Mutating a minibinder against a DUF3179 domain-containing protein

The target is a DUF3179 domain-containing protein from Gammaproteobacteria.

Target sequence: MFNTPFNDIRLKNKQEVLALRFAGAPKNQLAIDTQFLIENPLYTNKVGQQKLIVLTDNTGANRVYDPEEVLLIHYDQDTTLTDNKGNRWLLTEGALTAADGKQLKRLPYHRAFWFGWYATYPNTRLIK

Starting binder, the first parent sequence: SKEEAIKTLKKFIKMASDNLQFALDAFKKAGQPPTEEDLKPIYENLFKLIKKMIKYFIKKFFN

A model of the two together, with the target as the first chain:
């Protein structure tokens, strides 16, 4: 199992990553070590031109949203976020929703074993 | 050998199945069903992974 034809020294084959690839940026991929996300429960990056925030809750579940121009500065690891202007955002399945009804949409994501992602996208960026 | 080829194929099937199941189980544990947009990259990853496994298998056991 540990010696497969799809090995990469950056991570062990069964190491778990959050995998990000968007239809609008098909040549850009991002993998993030799930342990890194546990340690960084409010995490911002981008794939191609698509900005994103990865939220990791207190059970370890990951959710990904488009922050647009909103700067989120605090996440309680449950359902509540705060931006830099003091506005409160509620985490729901499809969006982060502010009191005035503004929504930041969910972005597609999935978890993968490193071997599965690396075998498919050997040039993926990796955050660990 | 024929025995080594069968063992490699079984290993590949398990690897692909484990990777798919891991992605789906993560959504289930979050209580969040995957969207169609989530599923599309999963299908693409699965197809590409299987394709690479088949190419490796042919190279190793037919050449």
């Amino acid at each position: 199992m540990f010696n497969t034809p799809f090995n990469d020294i950056r991570l062990k084959n069964k190491q778990e990553v959050l995998a990000l690839r968007f239809a609008g940026a098909p040549k850009n991929q991002l993998a993030i070590d799930t342990q890194f996300l546990i340690e960084n429960p409010l995490y911002t990056n981008k794939v191609g031109q698509q900005k994103l925030i990865v939220l990791t809750d207190n059970t370890g579940a990951n959710r990904v949203y488009d922050p647009e121009e909103v700067l989120l500065i605090h996440y309680d690891q449950d359902t509540t976020l705060t931006d830099n202007k003091g506005n409160r955002w509620l985490l729901t399945e499809g969006a982060l929703t502010a009191a005035d009804g503004k929504q930041l949409k969910r972005l597609p994501y999935h978890r993968a074993f490193w071997f599965g992602w690396y075998a498919t996208y050997p040039n993926t960026r990796l955050i660990k | 050998s024929k025995e080594e080829a069968i063992k490699t194929l079984k290993k590949f099937i398990k690897m692909a199945s484990d990777n798919l199941q891991f992605a789906l189980d993560a959504f289930k544990k979050a209580g969040q069903p995957p969207t169609e947009e989530d599923l599309k990259p999963i299908y693409e990853n699965l197809f590409k992974l299987i394709k690479k496994m088949i190419k490796y298998f042919i190279k190793k056991f037919f050449n």

All structures and binding outcomes here are computed predictions, not measurements.

Binder Asp38 forms a salt bridge with target Arg106 and hydrogen-bonds to the target's Tyr109 backbone, while binder Asn45 bonds to target Gly116 and Thr120. Is mutating Asp38 to Ser and Asn45 to Trp, both in helix 2, a predicted gain, a loss or neutral for binding?

Result: A predicted loss. Trp45 keeps both partners and reaches target His110 and Ala112, but Ser38 only grazes target Pro108. Losing the salt bridge may outweigh the added packing.

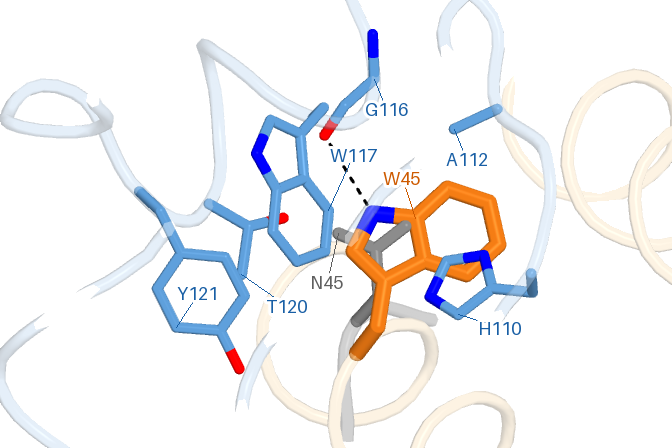
Asn45 to Trp near target His110, Trp117 and Thr120, with the old side chain gray, the new one orange and target residues blue. Throughout, dashed lines are the polar contacts of just the one model drawn; the description keeps to bonds found in a majority of the models.

In helix 1, binder Asp18 hardly reaches target Lys14, and binder Phe22 rests on target Glu16 and Arg111 to Phe113. True or false: Asp18 to Glu with Phe22 to Leu would boost predicted affinity?

Result: True, predicted affinity rises greatly, and this variant becomes the parent sequence. Glu18 forms a salt bridge with target Lys14, probably thanks to its extra methylene, while Leu22 covers the same patch with less bulk. Either mutation could be responsible.

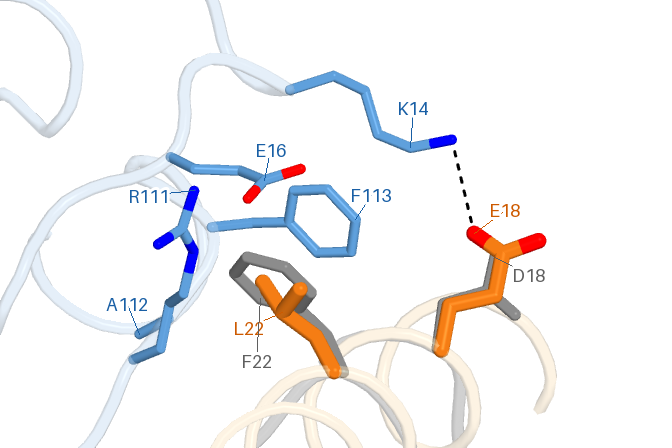
Asp18 to Glu and Phe22 to Leu near target Lys14, Glu16 and Phe113.

In helix 2, binder Pro41 lies against target Arg21 and Trp117, and binder Asn45 bonds to target Gly116 and Thr120. Does Pro41 to Asn with Asn45 to Gln make a weaker or stronger predicted partner?

Result: Stronger, by prediction, and both mutations are carried forward. Asn41 hydrogen-bonds to the target's Arg21 backbone, and Gln45 to target His110. These new polar links may explain the gain, though their effects cannot be separated.

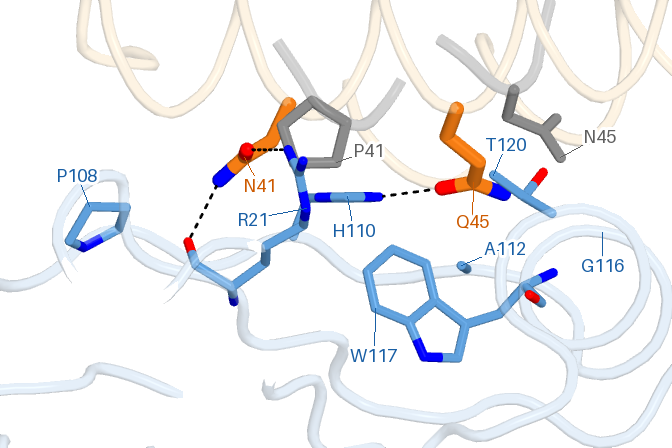
Pro41 to Asn and Asn45 to Gln near target Arg21, His110 and Trp117.

Binder Phe27, in helix 1, leans on target Tyr109 and His110, while binder Asp38 pairs with target Arg106. Would Phe27 to Arg with Asp38 to Lys gain or lose predicted affinity compared with the parent sequence?

Result: It loses much of its predicted affinity, and the binder cannot be placed reliably. Two new positive charges near target Arg106 plausibly turn attraction into repulsion.

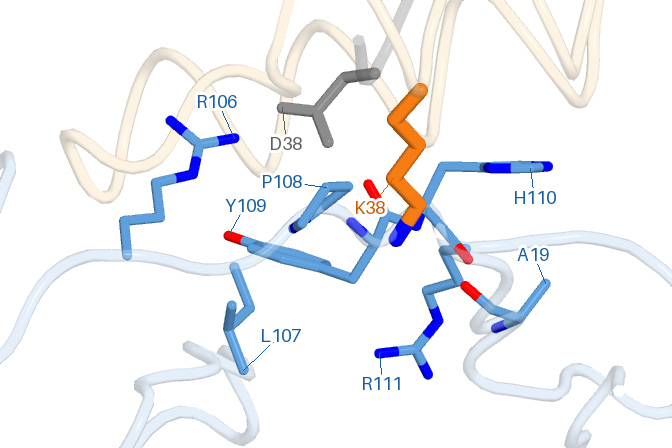
Asp38 to Lys, overlaid on the parent's pose, near target Arg106 and Tyr109.

Binder Met15, in helix 1, touches target Thr4 and Phe115, and binder Asp38 holds target Arg106 and Tyr109. How would you label Met15 to Tyr with Asp38 to Tyr: predicted gain, loss or neutral?

Result: A large predicted loss. Tyr15 meets target Phe2 and Phe115, and Tyr38 lies along target Leu107 to Tyr109. The salt bridge is gone, and a neutral ring is probably a poor substitute.

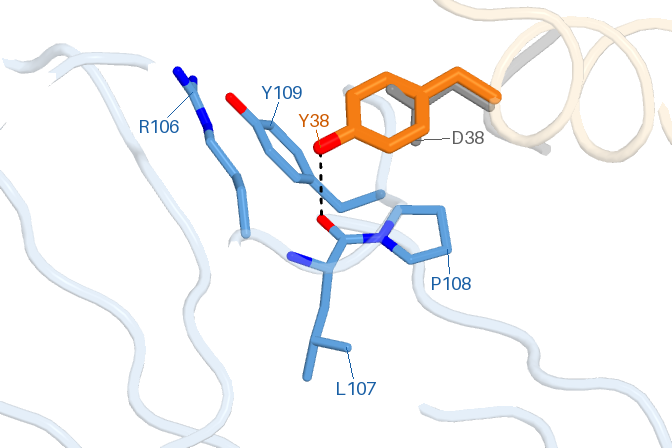
Asp38 to Tyr beside target Arg106 through Tyr109.

In helix 1, binder Leu22 covers target Glu16 and Arg111 to Phe113, and binder Ala23 touches target His110. True or false: Leu22 to Tyr with Ala23 to Tyr would raise modelled affinity?

Result: False; modelled affinity falls sharply, and no dependable binding arrangement emerges. Adjacent bulky rings may crowd a helix face that sits close to the target.

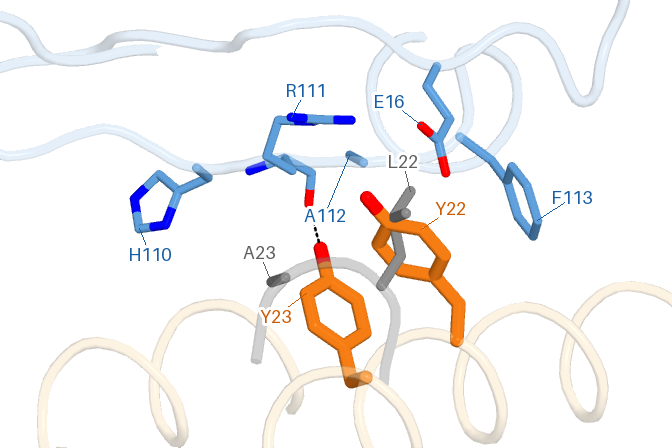
Leu22 to Tyr and Ala23 to Tyr with target Glu16 and His110 through Phe113.

Binder Asp38 pairs with target Arg106, while binder Tyr56, late in helix 2, rests on target Pro5. Is a variant with Asp38 to Phe and Tyr56 to Phe expected to be a weaker or stronger partner?

Result: Much weaker, by prediction. Phe56 spreads over target Phe2 to Pro5. Phe38 meets target Tyr109 and His110, which binder Phe27 no longer touches. The missing negative charge is again a likely cause.

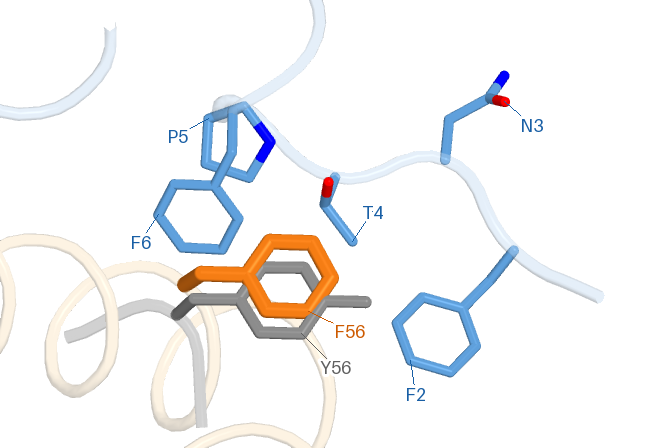
Tyr56 to Phe beside target Phe2 through Phe6.

In helix 1, binder Glu18 pairs with target Lys14, and binder Asn19 contacts target Phe113 and Phe115. Does Glu18 to Val with Asn19 to Leu gain or lose computed affinity?

Result: It loses computed affinity heavily, leaving no trustworthy pose. Valine cannot form a salt bridge and leucine's side chain cannot hydrogen-bond, so this patch may need polar partners.

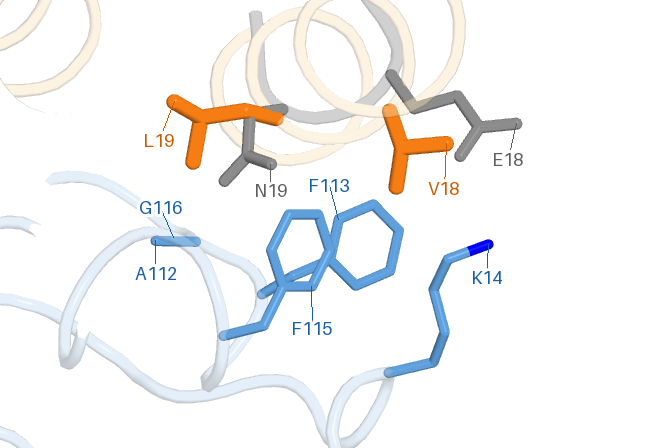
Glu18 to Val and Asn19 to Leu, overlaid on the parent's pose, near target Lys14 and Phe113.

Binder Phe12, in helix 1, has no consistent target contact, while binder Glu44, in helix 2, forms a salt bridge with target Arg21. Is Phe12 to Arg with Glu44 to Leu a predicted gain, a loss or neutral?

Result: A large predicted loss. Neither new residue holds on to the target. The broken salt bridge may matter, and Arg12 might also disturb packing between the binder's helices.

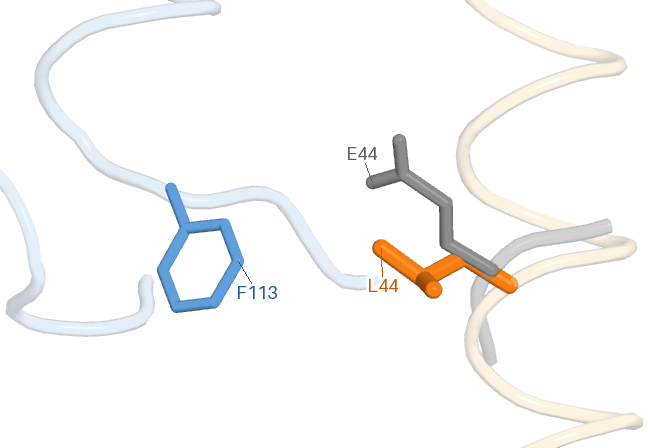
Glu44 to Leu with target Phe113, the parent overlaid on the variant's pose.

Binder Lys29, late in helix 1, bonds to the target's Thr59 backbone, and binder Ile42, in helix 2, presses on target His110. True or false: Lys29 to Phe with Ile42 to Val would improve predicted affinity?

Result: False; predicted affinity drops steeply. Neither replacement keeps a stable target contact. Valine may be too short to reach target His110, although Phe29 could share the blame.

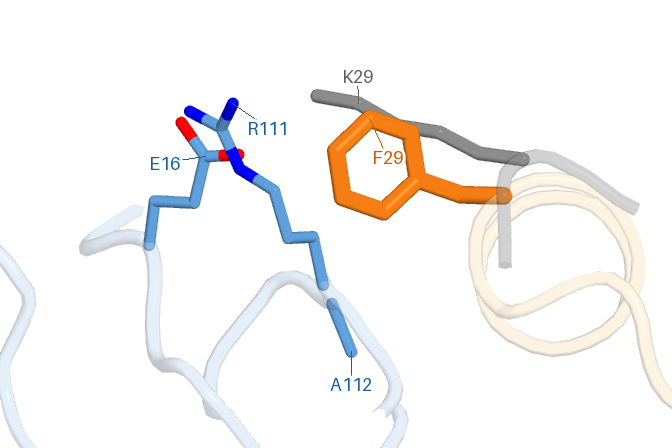
Lys29 to Phe with target Glu16, Arg111 and Ala112, the parent overlaid on the variant's pose.

Binder Gln32, in the loop, hydrogen-bonds to target Tyr65, Glu93 and Tyr109. In helix 2, binder Leu49 touches target Gly116, and binder Lys52 touches target Phe6 and Ala119. Do Gln32 to Ser, Leu49 to Thr and Lys52 to Ile make a weaker or stronger predicted partner?

Result: Apparently neither, in the prediction, so the parent sequence stays. Ser32 bonds to target Glu93 and Arg106, and Thr49 to target Thr120, perhaps offsetting the much fainter contacts of Ile52.

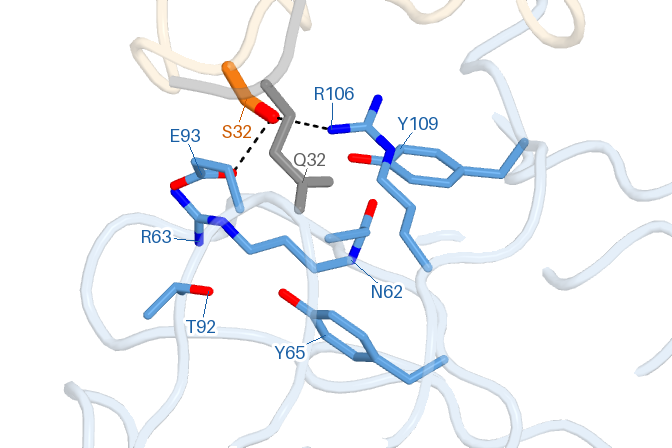
Gln32 to Ser near target Glu93, Arg106 and Tyr109.

Binder Gln32 also lies against target Arg63 and Arg106, while binder Glu44 pairs with target Arg21. Would Gln32 to Arg with Glu44 to Gln gain or lose modelled affinity?

Result: Neither; modelled affinity is conserved, and the mutations are not kept. Arg32 forms a salt bridge with target Glu93 but sits near the two target arginines, so attraction and repulsion may cancel. Gln44 holds target Arg21 through a hydrogen bond.

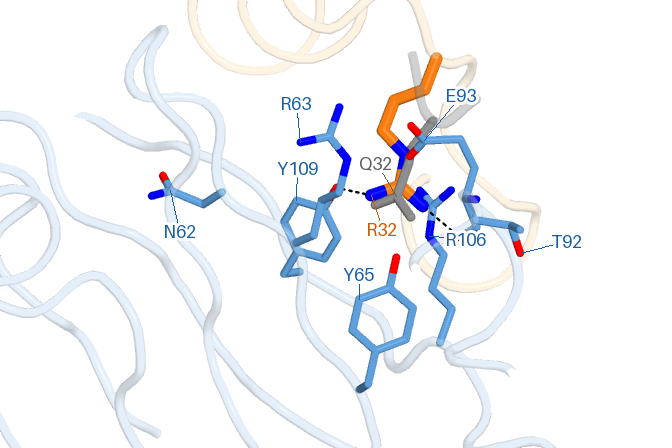
Gln32 to Arg among target Arg63, Glu93 and Arg106.

Binder Asn19 touches target Phe113 and Phe115, and binder Phe27 touches target Tyr109 and His110. Which label fits Asn19 to His with Phe27 to Tyr: predicted gain, loss or neutral?

Result: Neutral, as predicted, and the parent sequence stands. His19 lies against target Ala112, Phe113 and Gly116. Tyr27 keeps the ring contacts and adds a bond to the target's Tyr109 backbone. Binder Ala23 and Gln45 lose touch with target His110, which may balance the additions.

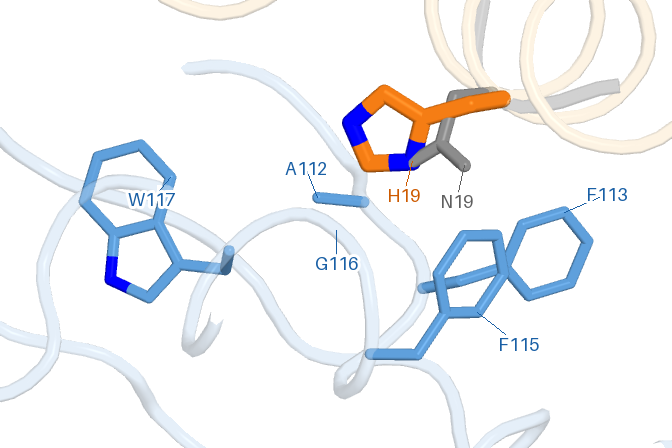
Asn19 to His near target Ala112, Phe113 and Gly116.

Binder Ala23 sits against target His110, and binder Tyr56 against target Pro5. True or false: Ala23 to His with Tyr56 to Leu would boost computed affinity?

Result: False; computed affinity goes far down. His23 bonds to target His110 and Arg111, and Leu56 meets target Pro5 and Phe6, but binder Glu37, Asn41 and Gln45 each lose a hydrogen bond. A larger residue at position 23 may shift helix 2 out of place.

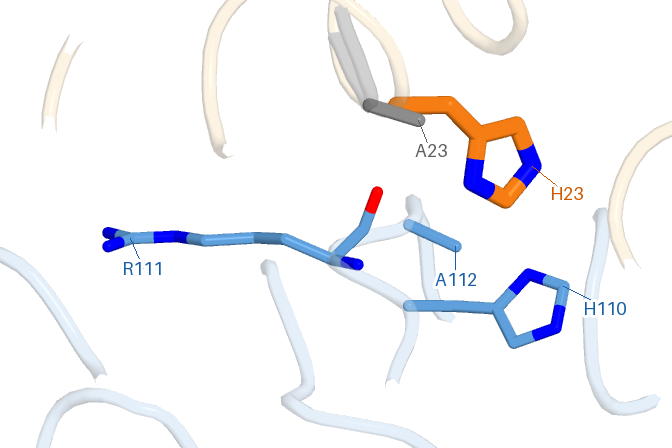
Ala23 to His beside target His110, Arg111 and Ala112.

Binder Leu22 covers target Glu16 and Arg111 to Phe113. Binder Pro33, in the loop, touches target Glu93 and bonds through its backbone to target Arg106. Is Leu22 to Ala with Pro33 to Glu expected to give a weaker or stronger partner?

Result: Neither, by prediction, so the parent sequence remains. Ala22 reaches only target Phe113, and Glu33 just brushes target Arg106. New hydrogen bonds from binder Asn19, Gln32 and Thr35 may compensate.

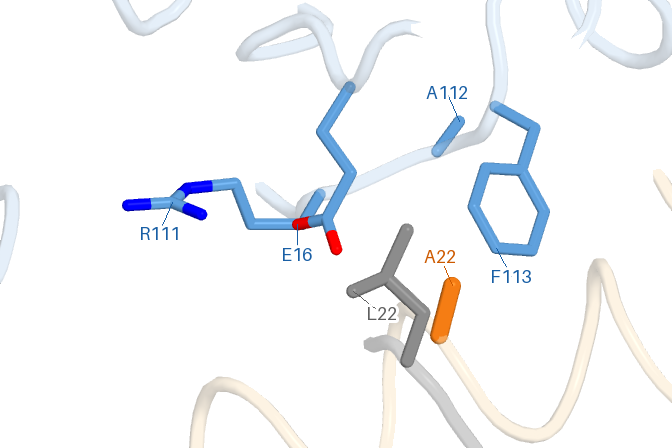
Leu22 to Ala near target Glu16 and Arg111 through Phe113.

Binder Phe27 rests on target Tyr109 and His110, while binder Lys52 touches target Phe6 and bonds to the target's Ala119 backbone. Does Phe27 to Ile with Lys52 to Pro gain or lose predicted affinity?

Result: It loses a great deal of predicted affinity. Ile27 only skims the target, and Pro52 makes no lasting contact. Proline lacks a backbone amide hydrogen and may distort helix 2, and losing the ring could also hurt.

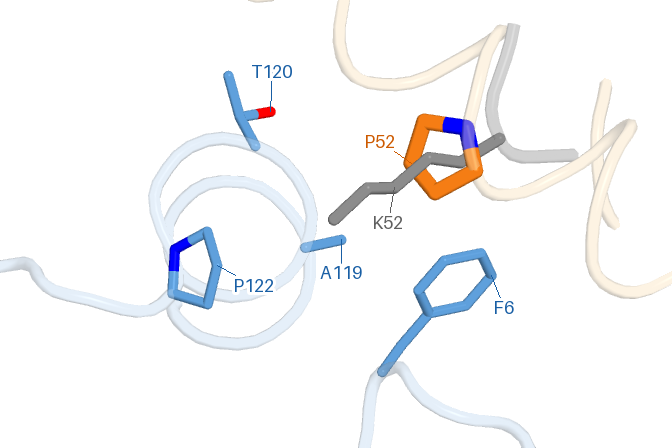
Lys52 to Pro near target Phe6, Ala119 and Thr120.

Binder Pro33 contacts target Glu93 and Arg106, binder Gln45 bonds to target His110, and binder Phe57, in helix 2, has no regular target partner. Are Pro33 to Lys, Gln45 to Asn and Phe57 to Val together a predicted gain, a loss or neutral?

Result: A predicted gain, and this variant becomes the parent sequence. The restored Asn45 bonds to the target's Gly116 backbone and Thr120, and binder Asn19 regains a bond to the target's Phe113 backbone. Lys33 scarcely meets target Arg106, and Val57 stays unengaged. The recovered bonds may help, but no single mutation can take the credit.

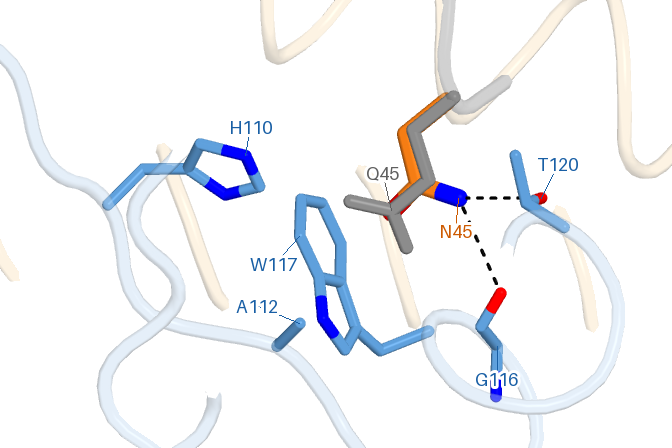
Gln45 to Asn near target His110, Gly116 and Thr120.

Binder Asn19 now bonds to target Phe113, and binder Asp38 engages target Arg106, Pro108 and Tyr109. True or false: Asn19 to His with Asp38 to Glu would raise predicted affinity?

Result: False; predicted affinity stays level, and the parent sequence is retained. His19 keeps the bond to the target's Phe113 backbone, and Glu38 preserves both the salt bridge and the bond to target Tyr109. Charge seems to matter more than length at position 38.

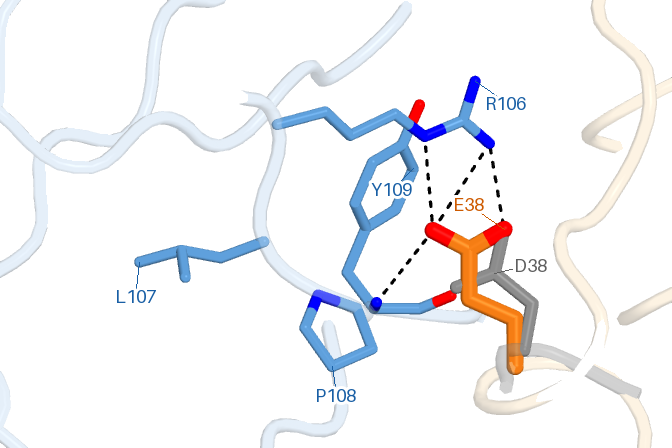
Asp38 to Glu beside target Arg106, Pro108 and Tyr109.

The best design overall carries Asp18 to Glu, Phe22 to Leu, Pro33 to Lys, Pro41 to Asn and Phe57 to Val. It is predicted to bind far better than the starting binder, with a confidently modelled interface.

Final sequence: SKEEAIKTLKKFIKMASENLQLALDAFKKAGQKPTEEDLKNIYENLFKLIKKMIKYVIKKFFN

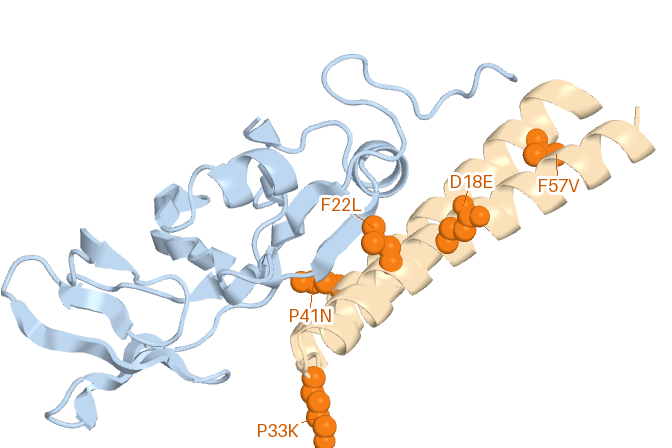
The final complex, with the target pale blue, the binder pale orange and side chains that differ from the start as orange spheres.

The predictions most consistently favor an acid at binder position 38, facing target Arg106. Every variant without one does worse, although each carries a second mutation. They also favor Glu18 opposite target Lys14, Asn41 and a polar residue at 44 beside target Arg21, Asn45 at target Gly116 and Thr120, and Asn or His at 19 beside target Phe113.

For packing, the predictions favor a small Ala23, an aromatic ring at 27 and Ile42 around target His110, along with Leu22, though one variant tolerates Ala there. Binder Phe12, Met15, Met53 and Tyr56 cover the nonpolar target residues Pro5, Phe6 and Phe115, while loop positions 32 and 33 appear permissive. The computed losses, all from combined mutations, argue against bulk at 23, proline at 52, and hydrophobic replacements for the acids at 18, 38 and 44.